Mutating a nanobody against DsrE

Target, sulfur reduction protein DsrE: MKVVFHIDELEKWSETGKNVKNLIKASPETTIVVSVNGIAITGYLDSANAEFLNLKEVVFHACANAMRANHVSESSLPEQVIVVPAGVLDLVELQSQGYAYIKP

Starting nanobody, numbered sequentially along the chain: EVQLQASGGGLVQPGGSLRLSCAASGITSRIKAMSWYRQAPGKQREVVATIYSNGVISYQDSVEGRFTISRDMAKNTVYLQMNSLKPEDTAVYFCNAIVSASTYQDYWGQGTQVTVSS

Predicted complex (target, then binder):
């Protein structure tokens, strides 16, 4: 099973983190991607999210367009974060591979 | 100069196996993900499998259980072991690498033809 969690609102980082941790416990074999765009991109720089971002079971994607709009450089991101060219395209491509889409 | 060299394609019968390789050279930045794509005649290019630097692996639904992606970290090489091949797997297979950069950068290898027919 494969799932992508979409964060595009800054206040949704905490709820998404809780949902992802619960899913890891309930279904440890599930592939989990978190795709972030919009203003939520700045949440990658917030120390409150550090524990969530260190989960080794999760892949984190950052929208390059959102990074540019919010003045976030790739060098400022946690090392595990993968920059993708456009967040909307990322979501479309993941879903075409069979990812379920969840927006908390 | 980043170069990706894909190899291992060929003609096989249904039910057969092939192993593709893609070696990356000239890397000046860390590779964050490597993927195999395929494109059948008249179809759009699609992702087959991805391996991320943290070890997470993702497969397209149609190949899961039959294909295995793996990586040799020392050689910067990704492999695609393709078992139980079907005529529907016939395509040109391409490898892709996403690297760290100040802006998004990915690199593509030359395609290698895989043909599954009796």
């Amino acid at each position: 099973m494969k799932v992508v969690f979409h964060i595009d609102e800054l206040e949704k980082w905490s709820e998404t983190g809780k949902n992802v941790k619960n899913l890891i416990k309930a279904s440890p074999e599930t592939t989990i991607v978190v795709s972030v765009n919009g203003i939520a991109i700045t949440g990658y720089l917030d120390s409150a999210n550090a524990e969530f971002l260190n989960l080794k079971e999760v892949v984190f994607h950052a929208c390059a367009n959102a990074m540019r709009a919010n003045h976030v450089s790739e060098s400022s991101l946690p090392e595990q974060v993968i920059v993708v060219p456009a967040g909307v395209l990322d979501l479309v491509e993941l879903q075409s591979q069979g990812y379920a889409y969840i927006k908390p | 100069e980043v170069q990706l060299q894909a190899s291992g394609g060929g003609l096989v019968q249904p039910g057969g196996s092939l192993r593709l390789s893609c070696a990356a050279s000239g890397i000046t930045s860390r590779i964050k993900a490597m993927s195999w794509y395929r494109q059948a005649p008249g179809k759009q290019r699609e992702v087959v499998a991805t391996i991320y630097s943290n070890g997470v692996i993702s497969y397209q639904d149609s190949v899961e259980g039959r294909f295995t992606i793996s990586r040799d970290m020392a050689k910067n090489t990704v492999y695609l072991q393709m078992n139980s091949l079907k005529p529907e797997d016939t395509a040109v297979y391409f490898c892709n690498a996403i690297v760290s950069a100040s802006t998004y950068q990915d690199y593509w290898g030359q395609g290698t033809q895989v043909t599954v027919s009796s």

All structures and binding effects described here are computed, not measured.

Step 1. In the binder's CDR3, Ser100 grazes target Glu74, Ala101 hydrogen-bonds to the Glu74 backbone, and Tyr104 rests on target Val83, Val84 and Pro85. What does p.Ser100Arg/p.Ala101Gly/p.Tyr104Arg do?

Prediction: Predicted binding is greatly improved, and this becomes the working design. Arg100 forms a salt bridge with Glu74 and hydrogen-bonds to the target backbone at Glu74, Pro78, Glu79 and Val81. Gly101 keeps the backbone bond, while Arg104 finds no lasting partner. Binder Lys32 trades its bond to Val81 for a salt bridge with Glu79. Arginine's positive charge plausibly suits this acidic patch, though no mutation is tested separately here.

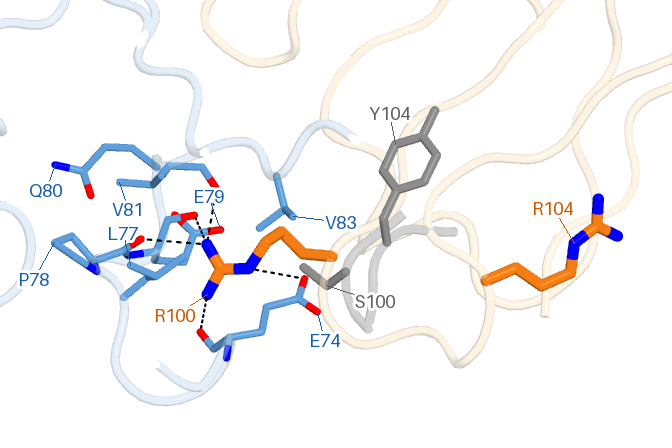
p.Ser100Arg and p.Tyr104Arg near target Glu74, Glu79 and Val83, with old side chains gray, new ones orange and target residues blue. Dashes in these pictures mark polar contacts in a single prediction; the text goes by what most predictions agree on, which may be fewer bonds.

Step 2. In CDR2, Val56 touches target Val59, and Tyr59 makes a backbone hydrogen bond to target Lys2. How does p.Val56Ile/p.Tyr59Thr fare?

Prediction: The pair is expected to enhance affinity and joins the working design. Thr59 preserves the backbone bond, although binder Glu64 loses its salt bridge to Lys2. The longer Ile56 covers target Glu57 and Val58 as well as Val59, which may explain the gain.

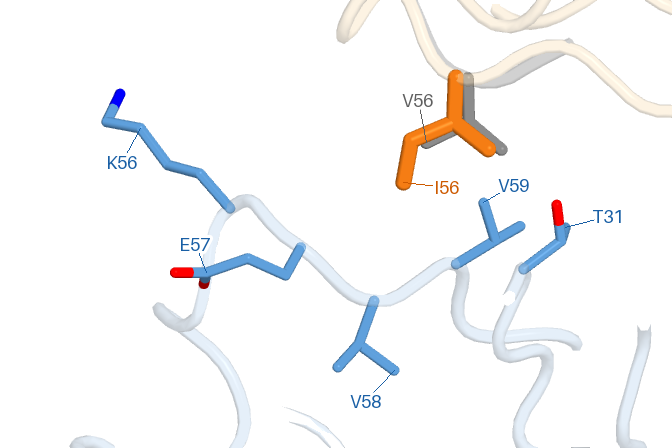
p.Val56Ile beside target Glu57, Val58 and Val59.

Step 3. CDR2's Tyr52 lies against target Val59 and Ile82, Ile57 brushes target Thr31, and Arg100 grips the Glu74 to Val81 stretch. What follows from p.Tyr52Trp/p.Ile57Leu/p.Arg100Gln?

Prediction: The variant is much less likely to bind, by the model, and is dropped. No reliable complex emerges. Glutamine lacks arginine's charge and tryptophan may fit poorly, but their effects cannot be separated.

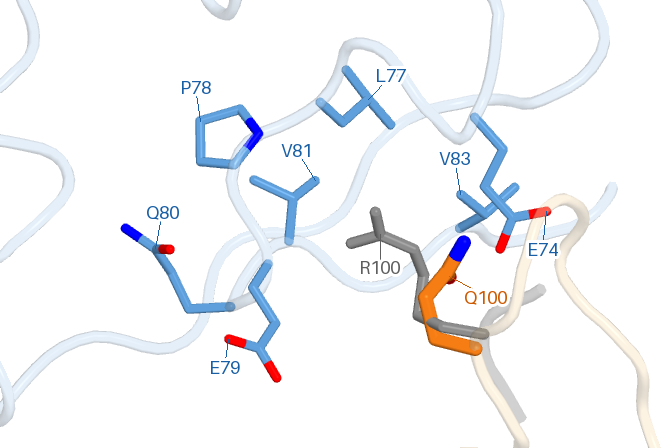
p.Arg100Gln near target Glu74 and Glu79, overlaid on the earlier design's pose.

Step 4. Tyr52 and CDR3's Ile98 both contact target Ile82. What is the effect of p.Tyr52Phe/p.Ile98Ser?

Prediction: Predicted binding is sharply reduced, with no dependable pose, so neither mutation is kept. Phenylalanine loses the hydroxyl, and serine removes a hydrophobic partner for Ile82. Either could be responsible.

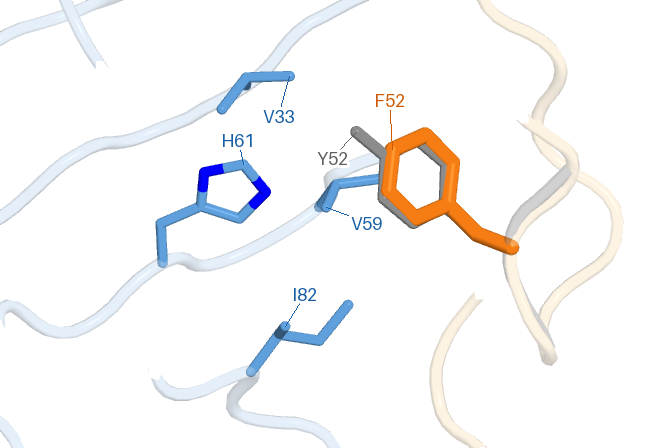
p.Tyr52Phe near target Val59 and Ile82, overlaid on the earlier design's pose.

Step 5. Thr59 bonds to target Lys2, Ile98 touches Ile82, and Arg100 pairs with Glu74. How does p.Thr59Ser/p.Ile98Leu/p.Arg100Lys compare?

Prediction: It is predicted to bind far more weakly and is set aside. Ser59 and Leu98 keep the old contacts, and binder Glu64 regains Lys2. Lys100 touches Glu74 and forms a salt bridge with Glu79, but the hydrogen bonds to the target backbone vanish. Charge alone probably cannot replace arginine's broad guanidinium group, which donates bonds in several directions.

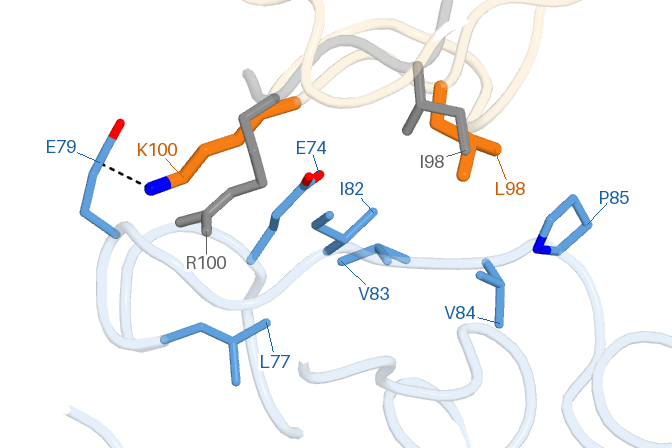
p.Arg100Lys and p.Ile98Leu with target Glu74, Glu79 and Ile82.

Step 6. Thr59 holds target Lys2, while Arg100 and Gly101 both bond to Glu74. What happens with p.Thr59Val/p.Arg100Ile/p.Gly101Lys?

Prediction: These mutations are expected to hurt badly and are discarded. The binder cannot be placed with confidence. Isoleucine offers no side-chain hydrogen bonds to the acidic patch, though the other changes may contribute.

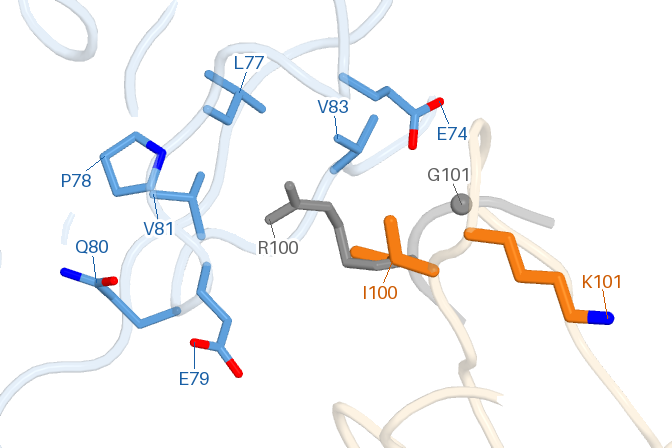
p.Arg100Ile and p.Gly101Lys near target Glu74 and Glu79.

Step 7. Ile56 spans target Glu57 to Val59, and Arg100 engages Glu74 and the backbone beyond it. What comes of restoring the starting residues with p.Ile56Val/p.Arg100Ser?

Prediction: A large drop in affinity is expected, and the working design stands. Val56 reaches only Val59, and Ser100 hardly meets Glu74. Both side chains appear too short to maintain the contacts.

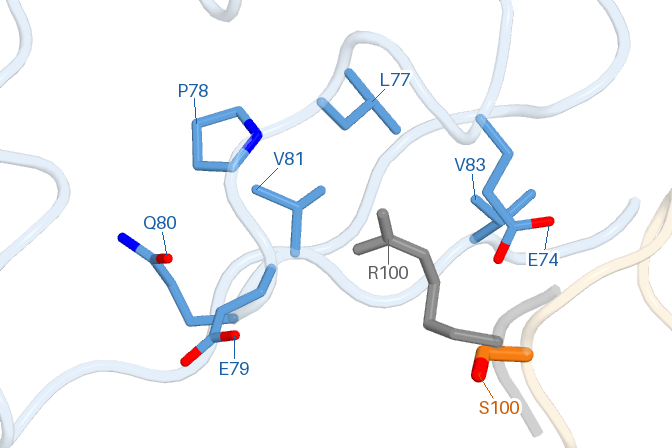
p.Arg100Ser near target Glu74, Glu79 and Val81.

Step 8. Tyr52 covers target Val59 and Ile82, Ile57 skims Thr31, and Arg100 bonds around Glu74. Does p.Tyr52His/p.Ile57Val/p.Arg100Gly help or hurt?

Prediction: It is expected to hurt severely and is not adopted. No trustworthy pose is found, perhaps because glycine removes the side-chain bonds at 100 while histidine offers a smaller, more polar ring at 52.

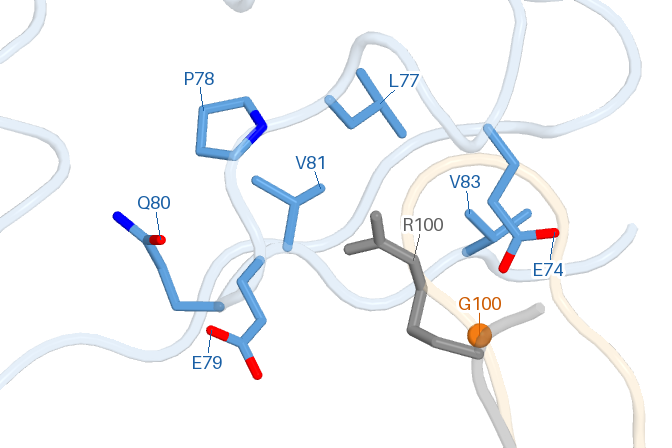
p.Arg100Gly near target Glu74 and Glu79, overlaid on the earlier design's pose.

Step 9. CDR3's Gln105 lies on target Val83 and Pro85. What does p.Gln105Phe do?

Prediction: The variant is predicted to bind more tightly and becomes the working design. Phe105 keeps those contacts and reaches target Ala64, while binder Lys32 gains a hydrogen bond to the Glu79 backbone. An aromatic ring likely covers this nonpolar patch better than a polar amide does.

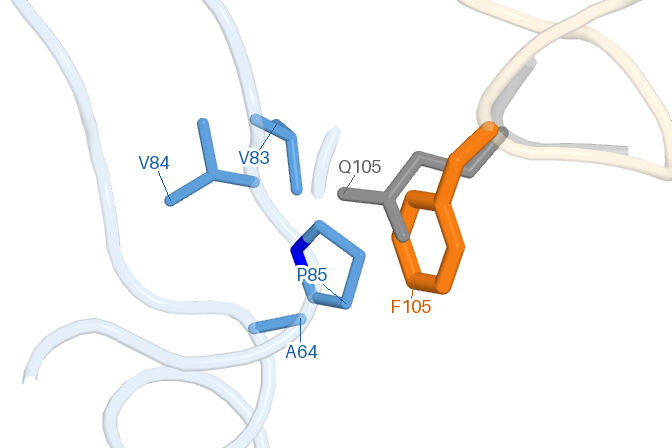
p.Gln105Phe with target Ala64, Val83 and Pro85.

Step 10. Arg100 still pairs with target Glu74 and bonds to the nearby backbone. What is the effect of p.Arg100Ser alone?

Prediction: Predicted binding is reduced, so arginine stays. Ser100 makes only glancing contact with Glu74. This isolates the value of Arg100, which probably comes from its salt bridge and hydrogen bonds. The steeper fall in step 7 hints that Ile56 matters too, although that variant also lacked Phe105.

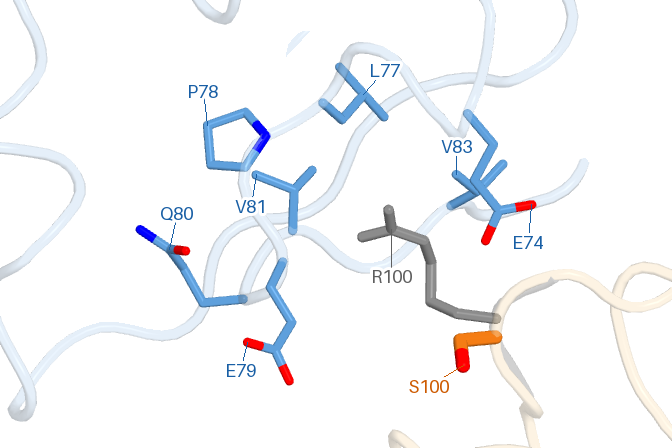
p.Arg100Ser beside target Glu74, Pro78 and Glu79.

Step 11. Arg100 holds the target's acidic patch, and Phe105 covers Ala64, Val83 and Pro85. How does p.Arg100Ser/p.Phe105Asn fare?

Prediction: It is predicted to bind much more weakly and is rejected. Ser100 scarcely touches Glu74, Asn105 retains only Pro85, and binder Ile57 loses a backbone bond to Thr31. New polar contacts from binder Arg30, Lys32 and Tyr37 do not compensate. Comparison with step 10 suggests that small, polar asparagine adds a cost of its own.

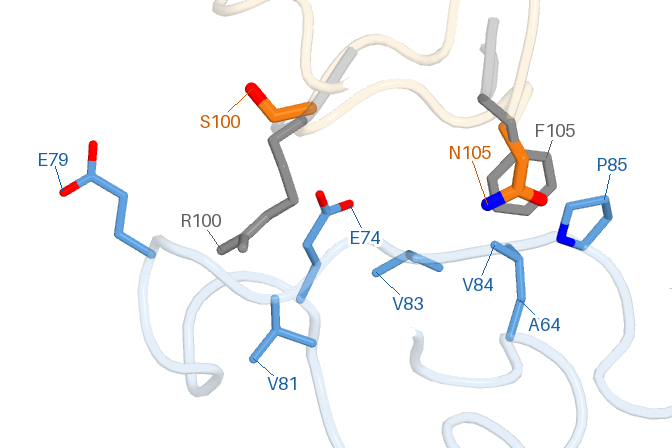
p.Arg100Ser and p.Phe105Asn with target Glu74, Ala64, Val83 and Pro85.

Step 12. CDR2's Asn54 lightly touches target Lys56, Val58 and Val59, Arg100 pairs with Glu74, and Phe105 sits on the Val83 patch. What about p.Asn54Tyr/p.Arg100Met/p.Phe105Leu?

Prediction: Binding is far less likely, by the model, and nothing is carried forward. The pose is uncertain. Methionine is long but uncharged; since even Ser100 allowed a pose, the other mutations may share responsibility.

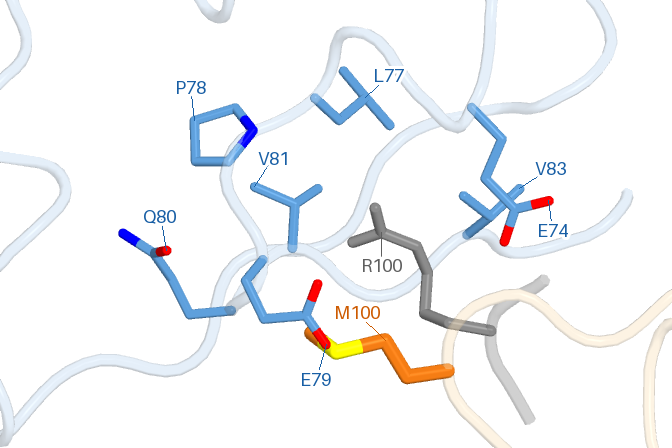
p.Arg100Met near target Glu74 and Glu79, overlaid on the earlier design's pose.

Step 13. Tyr52 meets target Val59 and Ile82, Ile57 makes a backbone bond to Thr31, and Phe105 contacts Ala64, Val83 and Pro85. What does p.Tyr52Met/p.Ile57Leu/p.Phe105Trp yield?

Prediction: The set is expected to reduce affinity greatly and is dropped. No convincing complex forms, despite Arg100 being present. All the replacements are hydrophobic, so shape may matter as much as nonpolar character.

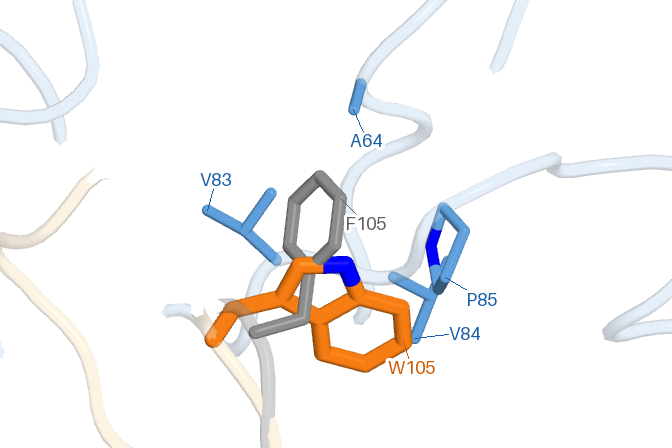
p.Phe105Trp near target Ala64, Val83 and Pro85, overlaid on the earlier design's pose.

Step 14. Tyr52 rests on target Val59 and Ile82, with Asn54 just brushing Lys56, Val58 and Val59. How does p.Tyr52His/p.Asn54Thr compare?

Prediction: Predicted binding is strongly reduced, with no reliable placement, and the working design is retained. Tyr52 had the firmer contacts, making its loss the likelier cause.

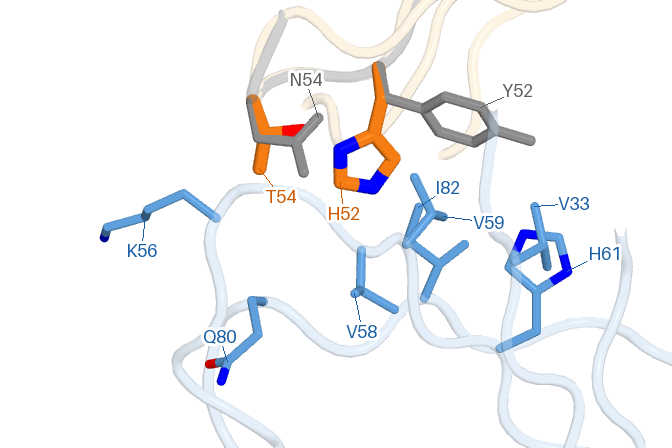
p.Tyr52His and p.Asn54Thr near target Val58, Val59 and Ile82, overlaid on the earlier design's pose.

Step 15. CDR2's Ser58 touches and hydrogen-bonds to target Tyr99, and Gly101 bonds to the Glu74 backbone. What follows from p.Ser58Ile/p.Gly101Ala?

Prediction: Much weaker binding is predicted, with no credible pose, and the pair is discarded. The starting design accommodated Ala101, so suspicion falls on Ile58, which is bulkier than serine and has no hydroxyl for Tyr99.

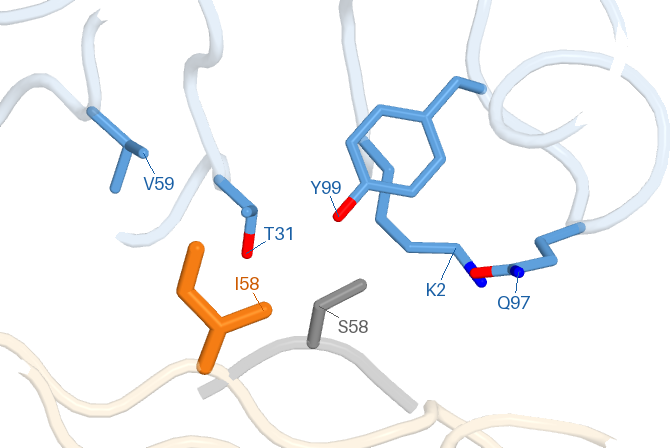
p.Ser58Ile near target Tyr99 and Gln97.

Step 16. Ile57 bonds through its backbone to target Thr31, and Arg100 engages Glu74 and Glu79. What is the effect of p.Ile57Thr/p.Arg100Gly?

Prediction: It is expected to reduce affinity and is not kept. Thr57 and Gly100 only graze Thr31 and Glu74, respectively. Binder Arg30 gains a salt bridge to Glu79 and Lys32 a bond to the Val81 backbone, perhaps cushioning the loss. Because a pose survives with Gly100, that mutation alone seems unlikely to explain step 8.

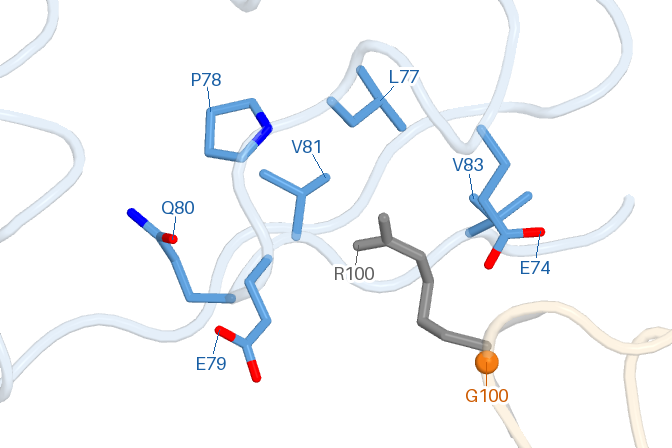
p.Arg100Gly beside target Glu74, Glu79 and Val81.

Step 17. Thr59 uses its backbone to hydrogen-bond to target Lys2. What does p.Thr59Ile do?

Prediction: Predicted binding falls steeply, so threonine remains. The pose shifts, and Ile59 has no stable target contact. Tyrosine, threonine and serine all kept the backbone bond, whereas the valine and isoleucine variants did not. A hydroxyl may help here, but the contacts do not show how.

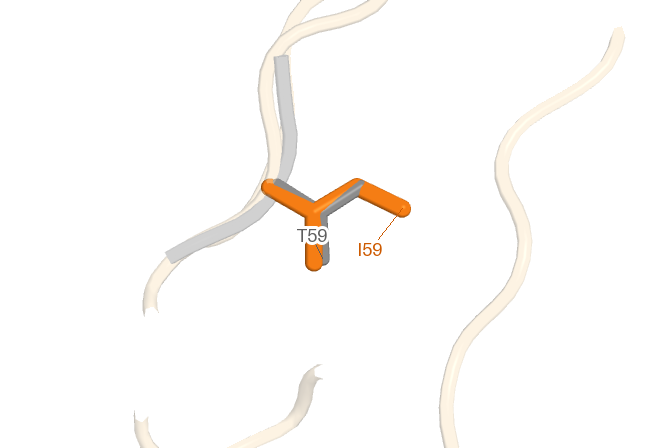
p.Thr59Ile with the old binder overlaid on the new pose and no target residue close enough to be drawn.

Step 18. Ile56 lies along target Glu57, Val58 and Val59. How does p.Ile56His fare?

Prediction: The variant is predicted to bind far more weakly and is set aside. His56 touches only Val59. Binder Lys32 and Ile57 lose their hydrogen bonds to Glu79 and Thr31, and framework Gln60 leaves target Gln97. A flat, polar ring probably fits worse than a branched aliphatic chain, unsettling the wider interface.

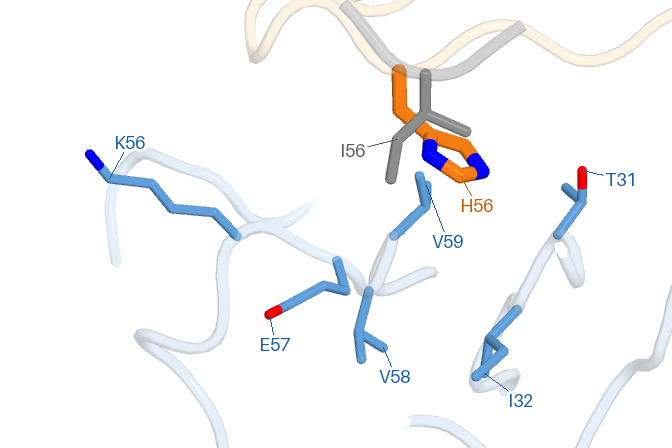
p.Ile56His with target Glu57, Val58 and Val59.

Step 19. Tyr52 spans target Val59 and Ile82. What happens with p.Tyr52Ser?

Prediction: It is much less likely to bind, by the model, and is rejected. This mutation alone leaves no dependable pose. Serine keeps a hydroxyl but lacks the ring, so covering these hydrophobic residues appears important. Variants with other rings also lost the pose, though each carried additional mutations.

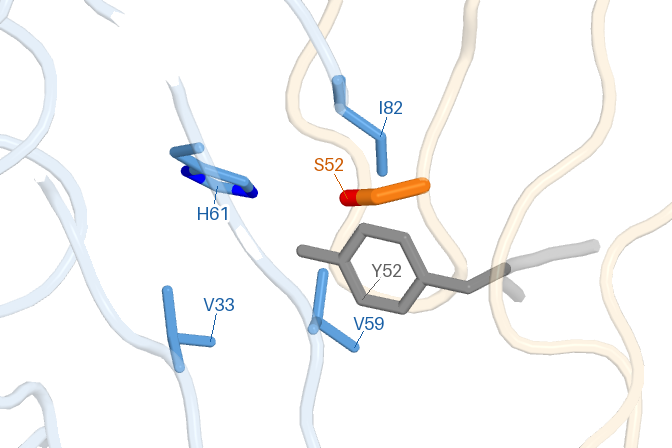
p.Tyr52Ser near target Val59 and Ile82.

The best design overall is the one from step 9, predicted to bind far more tightly than the start, with a confidently modelled interface. It carries p.Val56Ile/p.Tyr59Thr/p.Ser100Arg/p.Ala101Gly/p.Tyr104Arg/p.Gln105Phe.

Final sequence: EVQLQASGGGLVQPGGSLRLSCAASGITSRIKAMSWYRQAPGKQREVVATIYSNGIISTQDSVEGRFTISRDMAKNTVYLQMNSLKPEDTAVYFCNAIVRGSTRFDYWGQGTQVTVSS

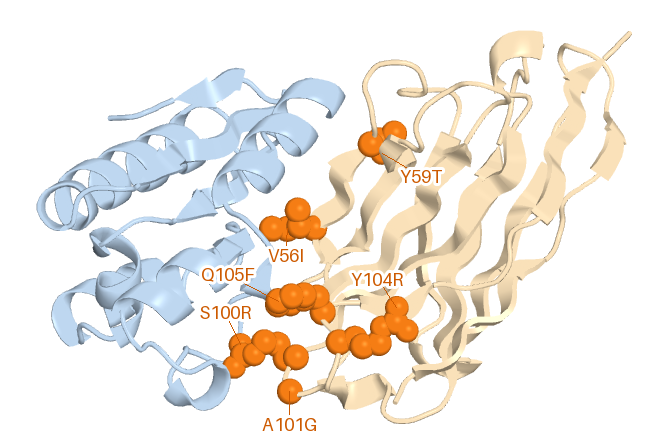
The whole final complex, with the target pale blue, the binder pale orange and side chains that differ from the start as orange spheres.

The predictions favor positive charge and hydrogen-bond donors against the target's Glu74 to Val81 stretch. Binder Arg100 supplies both, supported by Lys32 at Glu79 and a backbone bond from Gly101. On the nonpolar surfaces they favor well-fitted hydrophobic side chains: Tyr52 over target Val59 and Ile82, Ile56 along Glu57 to Val59, and Phe105 on Ala64, Val83 and Pro85. Binder Ile98 also covers Ile82, though it was never tested alone.

The modelled interface is completed by binder Ser58 bonding to target Tyr99, the backbones of Ile57 and Thr59 bonding to Thr31 and Lys2, and framework Asp61 pairing with Lys2 while Val47 and Gln60 meet Gln97.

The predictions argue against serine at binder positions 52 or 100, histidine at 56, isoleucine at 59 and asparagine at 105. With less certainty, because other mutations came along, they also disfavor any other replacement tried for Tyr52 or Arg100, even phenylalanine or lysine, and a bulky nonpolar residue at 58.